The target is the S-adenosylmethionine decarboxylase proenzyme from Phascolarctobacterium, or possibly one domain of it. The site is a mostly helical surface that mixes aromatic, aliphatic and charged side chains.

Target sequence: MKSIGTQIAIDMYNCSDILLDDVIGIEHMLSSAAARFGMEPSGVYVNDEDGIDEYSVFAHCKQGHITMHVYPDMGFATIDIFTCFKEADPDGLARFMRKYFNPDKSKITYLERGDFGNESDMKPRRKSHTKIIRKAKTLGKKLSKLMMRPKSI

The starting design is an 89-residue minibinder: GDDAVRRARRRAEESDDPLEALLDFAIVASRSPDAERYLDEIRERLIEIAYSADDPDVSLQAFQVLSVVNRLDRERRESGGGFSLSDSQ

The two are predicted to dock like this:
Amino acid sequence: MKSIGTQIAIDMYNCSDILLDDVIGIEHMLSSAAARFGMEPSGVYVNDEDGIDEYSVFAHCKQGHITMHVYPDMGFATIDIFTCFKEADPDGLARFMRKYFNPDKSKITYLERGDFGNESDMKPRRKSHTKIIRKAKTLGKKLSKLMMRPKSI
Amino acid sequence: GDDAVRRARRRAEESDDPLEALLDFAIVASRSPDAERYLDEIRERLIEIAYSADDPDVSLQAFQVLSVVNRLDRERRESGGGFSLSDSQ
């Protein structure tokens, strides 16, 4: 059974603080690199809060997404790349982004999504409710009897 | 007008290795009274290279240089706009 999509999770340790601190630079890099590898974003959003050094980045892409959680004080960042688009190159994007951040070490985990179960689990369920509607005549009779109560009026 | 800045700018326009030349230009320019204008020019050139390069390694390096330039600009602004303390004078 073929999978629906590919997910790559990357943990990056001891990244350059110059690179992790540059939120605007990361937005440019992510927009450009994602497009190069077939995951052009429709938008890139940065979520940061006053008084908190950590931030996150979310890129919504055609049939996928890319997220980052960045901890500049720890020299640590995560990347999650997900795509269902067969023309995308998430592996190339992962290698590019990892190289860009220049970590001392990284942990990369690959997940195939939708490679479990049977093909029939992914097909639309059959409509069977029309046969139940024909039996609803019985329900209508039940309601009629209930509404005929002498005192319930 | 600094001669070192003008030489660095010219090298960045003419170099076979524009990313290294742009980094050198940024370092020299960060010490100039006109640093803000020069660094804006350098960033525009780096973004153009980063987005348009056929070689992904060139694009990657352009983005790394861009982040260094952004750090130089921030450090320049935080140190009081180009005037630095010398030893007690």

Its fourth helix makes most of the contacts, helped by the third helix and the loop between them. All structures and binding changes here are computed, and none has been observed in an experiment. Each variant is built on and compared with the incumbent, the best design so far.

Honestly, the F63D mutant looks like a big step backward in the prediction. The binder's F63, on helix 4, rests against target H28, M29, S32 and Y100, and with aspartate there the complex has no reliable modelled arrangement. The likely problem is that a short, charged side chain cannot fill the ring's space and is costly to strip of water.

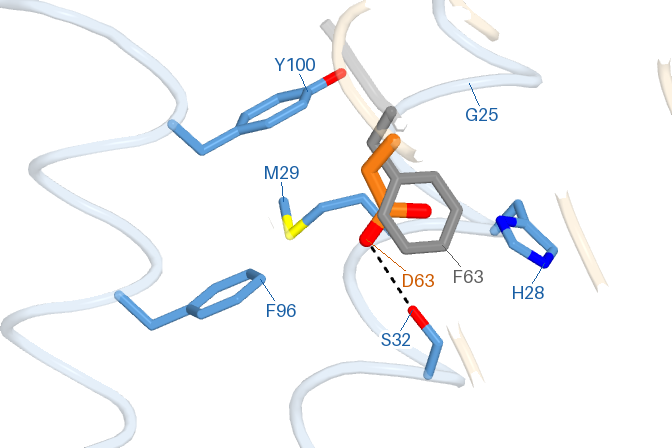
F63D near target H28, M29, S32 and Y100, with the old side chain gray, the new one orange and target residues blue. Each close-up shows one of several predicted models, with close polar atoms joined by dashes; some don't hold up in repeat predictions, and the text doesn't count them.

Here's the takeaway for P56Y: predicted binding deteriorates sharply. Proline sits at the start of helix 4, against target R36 and F96, whereas the tyrosine variant cannot be placed with any certainty. Tyrosine may be too bulky here, and proline's rigidity may also help set up the helix.

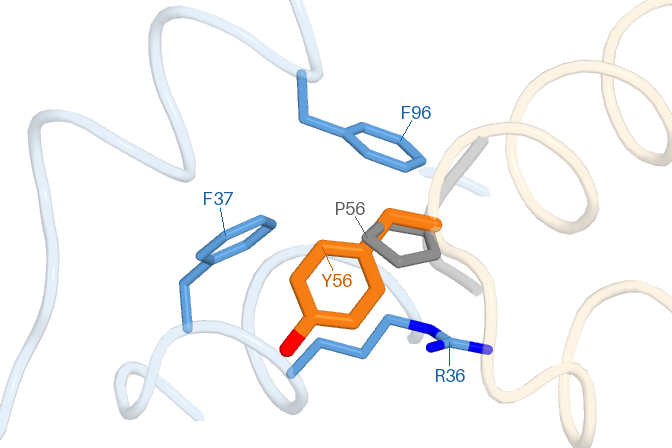
P56Y beside target R36, F37 and F96.

If the binder undergoes I47L+A50R, its complex with the target is expected to form far less readily. Both positions are on helix 3, where I47 only grazes target H28 and A50 grazes S32 and R36. No dependable complex emerges. A long cation near R36 could crowd and repel it, but the leucine may share the blame.

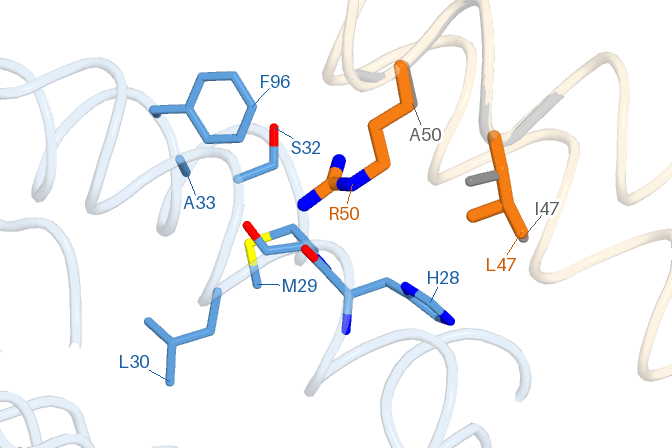
I47L+A50R laid onto the earlier pose, near target H28, M29 and S32.

Should Q64I+S67Y be adopted, the target is predicted to be held much more weakly. The binder's Q64 touches target L19 and Y100 and hydrogen bonds to the Y100 backbone, while S67 hydrogen bonds to D22 and Y100. The variant finds no convincing fit. Isoleucine's side chain cannot hydrogen bond and tyrosine is far larger than serine, so either could be responsible.

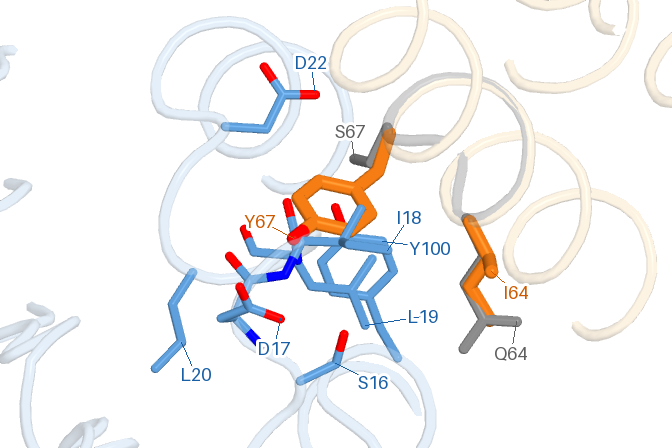
Q64I+S67Y laid onto the earlier pose, near target L19, D22 and Y100.

Honestly, the N70R mutant looks like an improvement in the model. Asparagine, further along helix 4, hydrogen bonds to D22 in a target loop. Arginine makes a salt bridge there and also reaches target I24, so it probably benefits from both charge and length. Elsewhere, binder V68 gains contact with I18 and Y51 loses its hydrogen bond to H28. The N70R design becomes the incumbent.

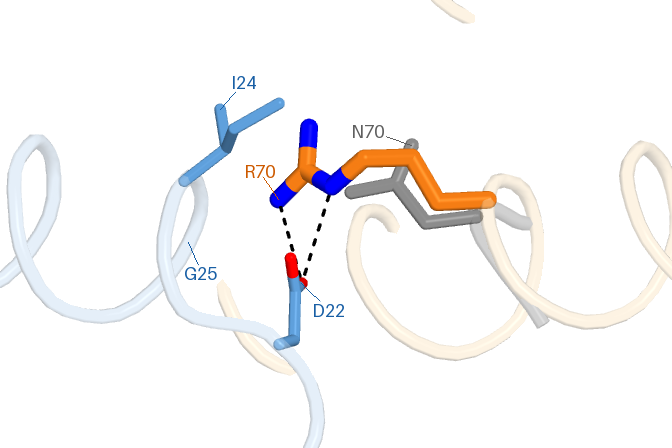
N70R beside target D22, I24 and G25.

Here's the takeaway for F63K+V68I: computed binding falls steeply. The contacts of F63 and the new one between V68 and target I18 give way to an uncertain placement. Lysine in the ring's largely nonpolar surroundings is my main suspect, though the larger side chain at 68 is never tested alone.

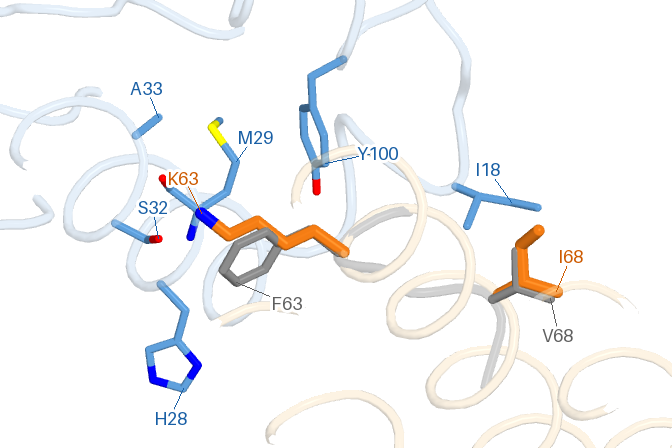
F63K+V68I laid onto the earlier pose, near target I18, H28, M29 and Y100.

If the binder undergoes R70K, the complex is predicted to form less readily. Lysine keeps the salt bridge to target D22 but loses arginine's close contact with D22 and I24. Charge alone therefore seems insufficient, and the longer reach and flat tip of arginine probably add useful surface.

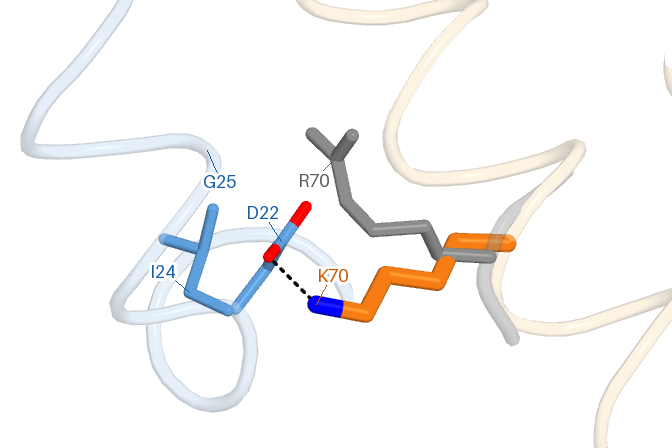
R70K beside target D22, I24 and G25.

Should F63R be adopted, the modelled hold on the target becomes far weaker. Arginine yields no trustworthy complex where phenylalanine nestles among target H28, M29, S32 and Y100. Since a large cation fails as a small anion does, this spot appears to need an uncharged side chain of suitable shape.

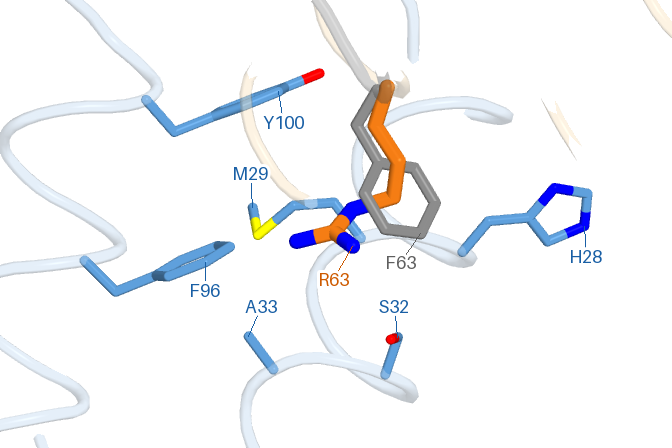
F63R laid onto the earlier pose, among target H28, M29, S32 and Y100.

Honestly, L60G+F63E comes out of the calculation as a major step backward. L60, one turn before F63, lies against target F96, K99 and Y100. Glycine removes that side chain and tends to loosen helices, while glutamate puts another charge at 63. The binding geometry becomes unresolved, and the damage cannot be divided between the changes.

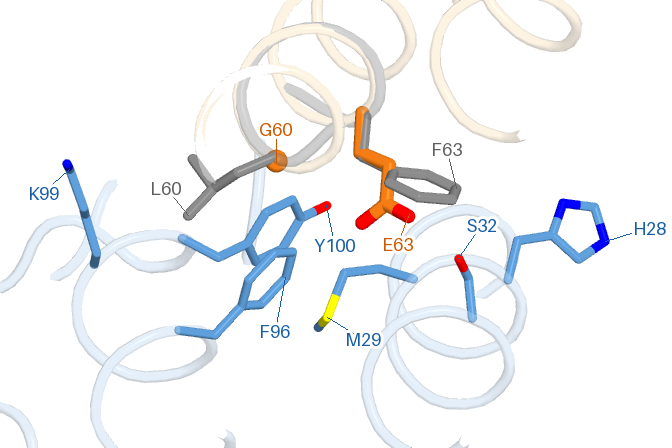
L60G+F63E laid onto the earlier pose, near target M29, F96, K99 and Y100.

Here's the takeaway for R70L: expected binding deteriorates badly. Arginine's contacts with target D22 and I24 are replaced by no well-defined interface at all. Leucine might suit I24, but it offers the aspartate neither a charge nor a hydrogen bond, which plausibly matters more.

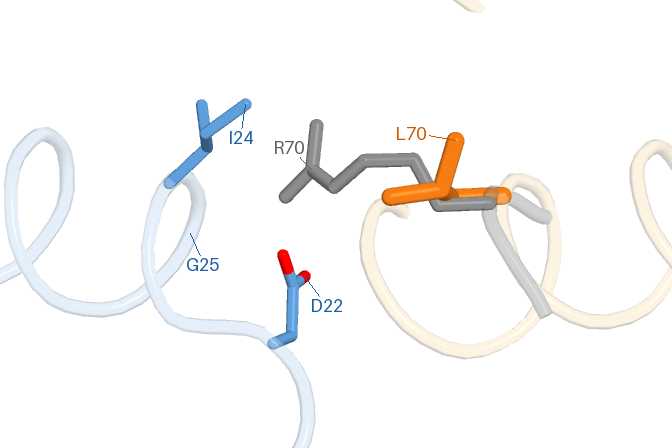
R70L beside target D22, I24 and G25.

If the binder undergoes A53S+F63P, the model says its complex will form much less readily. A53, in the loop, hydrogen bonds to target R36 through its backbone, which serine could do in principle. Proline removes the ring at 63 and interrupts the backbone hydrogen bonding of helix 4. That makes it the likelier cause of the doubtful docking, although the pair does not prove it.

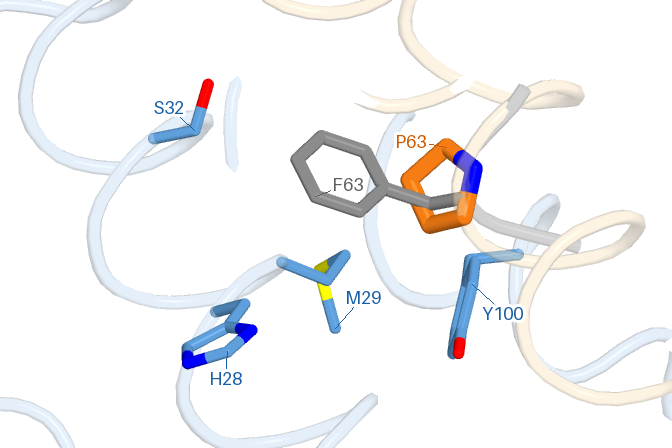
F63P laid onto the earlier pose, near target H28, M29, S32 and Y100.

Should S67N be adopted, the target is expected to be held far more weakly. Asparagine still hydrogen bonds to target D22 and now touches L19, but serine's bond to Y100 is gone and the binder shifts. Binder Q64 loses L19, V68 loses I18, and R71 loses its salt bridge to D21. There seems to be room for only a small side chain, which also fits the earlier variant containing S67Y.

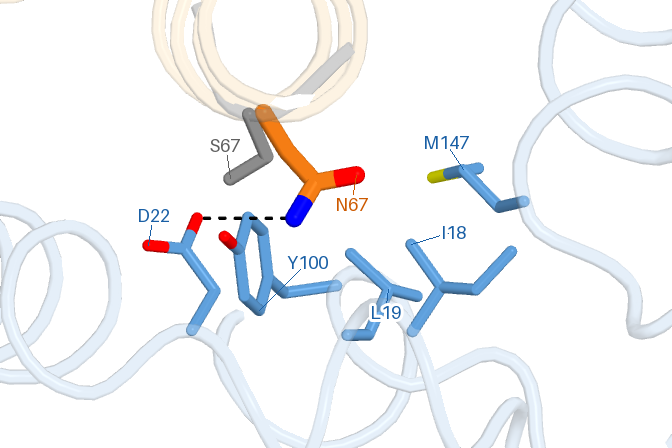
S67N with the old binder laid onto the new pose, near target I18, L19, D22 and Y100.

Honestly, the R70Y mutant looks like a long step backward in predicted binding. Tyrosine merely brushes target D22, with no salt bridge and no contact with I24. Binder Y51 regains its hydrogen bond to H28, while V68 loses I18. Bulk apparently cannot replace a side chain that pairs well with the aspartate.

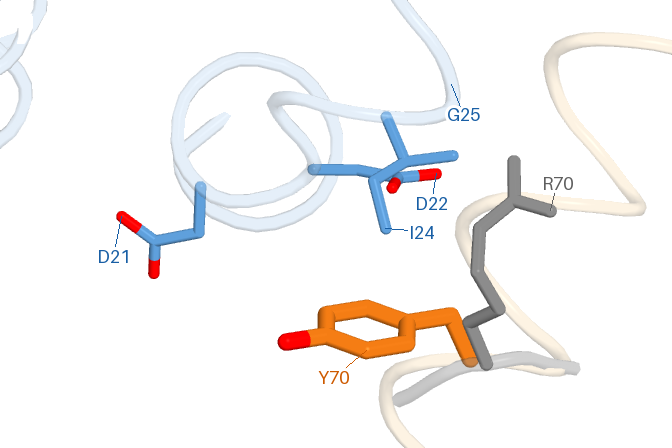
R70Y beside target D21, D22 and I24.

Here's the takeaway for Q64Y: modelled binding drops heavily. Glutamine lies against target L19 and Y100 while bonding to the Y100 backbone, and the tyrosine variant settles into no credible position. A rigid ring probably cannot put a hydrogen bond donor where the slim, flexible amide does.

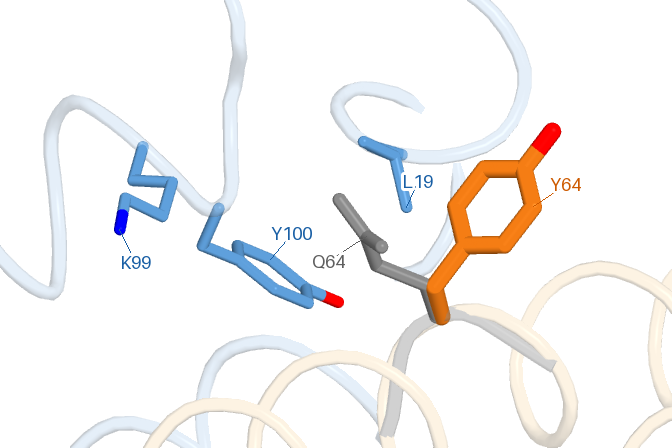
Q64Y near target L19, K99 and Y100.

If the binder undergoes L60I, its complex is predicted to form more readily. Isoleucine touches the same target residues as leucine: F96, K99 and Y100. The gains are nearby, where binder S59 now meets F96 and Q64 adds a hydrogen bond to the K99 backbone. Branching closer to the backbone may let the helix sit more snugly while keeping the position hydrophobic. L60I joins N70R in the incumbent.

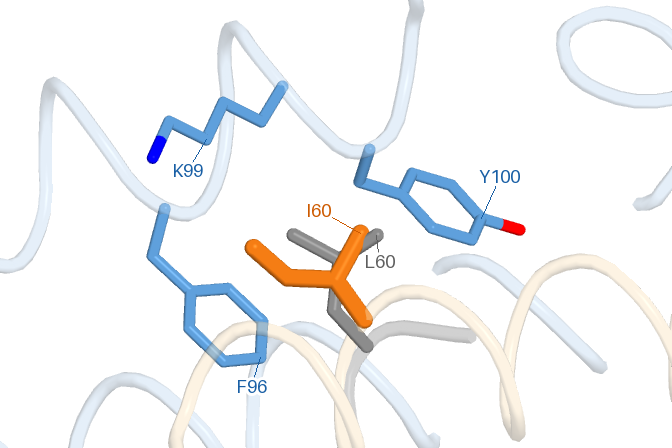
L60I against target F96, K99 and Y100.

Should Q64D be adopted, the computed grip on the target weakens drastically. Glutamine now bonds to the backbones of target K99 and Y100, and aspartate leaves the complex without a believable geometry. It is shorter and normally cannot donate hydrogen bonds, so it would be a poor partner for backbone carbonyls. That fits the tyrosine and isoleucine variants too, since neither reproduces glutamine's amide.

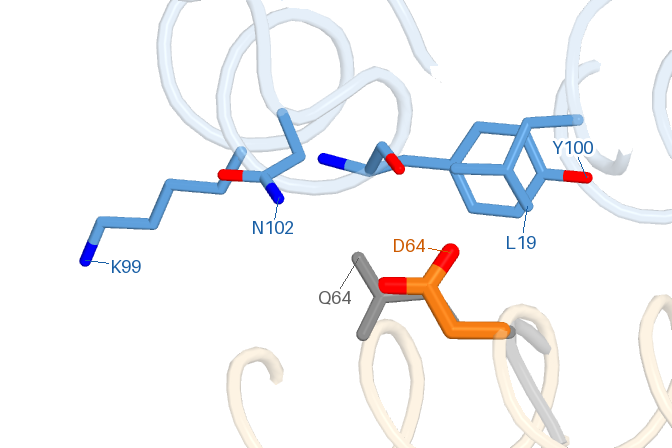
Q64D laid onto the earlier pose, near target L19, K99 and Y100.

Honestly, the A50G+R71N mutant looks like an improvement, as modelled. Alanine at 50 only skims target S32 and R36, whereas glycine makes a backbone hydrogen bond to S32. Binder I47 and L66 also come into contact with H28, perhaps because losing the methyl group allows a closer approach. At 71, asparagine keeps the contact with I18 but gives up arginine's salt bridges to D17 and D21, and the contacts do not explain why that is tolerated. Neither change can be credited alone, and both are carried forward.

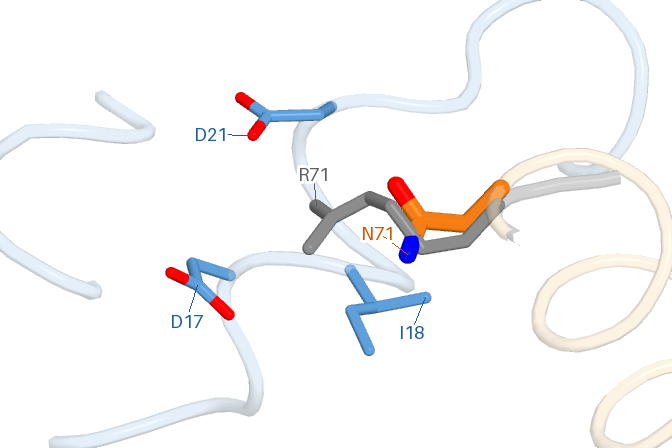
R71N near target D17, I18 and D21.

The best design overall is A50G+L60I+N70R+R71N. Its modelled interface is well defined, and its predicted binding is far better than that of the starting design.

Final sequence: GDDAVRRARRRAEESDDPLEALLDFAIVASRSPDAERYLDEIRERLIEIGYSADDPDVSIQAFQVLSVVRNLDRERRESGGGFSLSDSQ

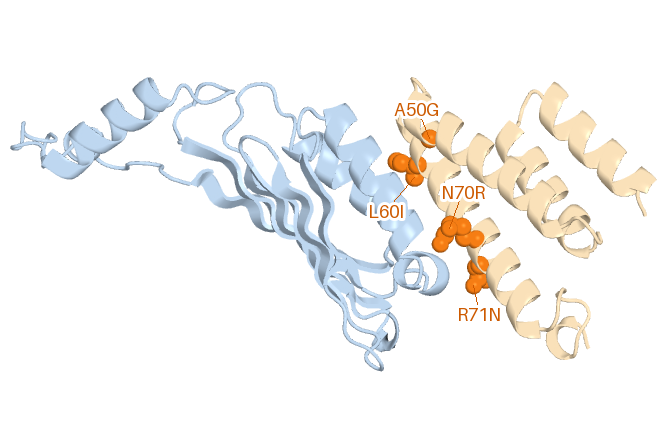
The whole final complex, with the target pale blue, the binder pale orange and the side chains that differ from the start as orange spheres.

For this target, the predictions favor a helix with a hydrophobic core of contacts and well-fitted polar groups beside it. Keep phenylalanine at binder position 63 against target H28, M29, S32 and Y100, isoleucine at 60 against F96, K99 and Y100, and compact proline at 56 against R36 and F96. Position 64 prefers glutamine, which reaches the target backbone, and 67 prefers a small serine linking D22 and Y100. At 70, arginine does best, pairing with D22 while touching I24.

Around the edge, the favored design retains the loop's backbone hydrogen bonds to target R36 and the salt bridge from binder D57 to K99, although their importance is not tested separately. Glycine at 50 and asparagine at 71 are supported only as a pair. The predictions argue against charge or proline at 63, a large ring at 56, extra bulk at 67, losing the amide at 64, and leucine or tyrosine facing D22 at 70.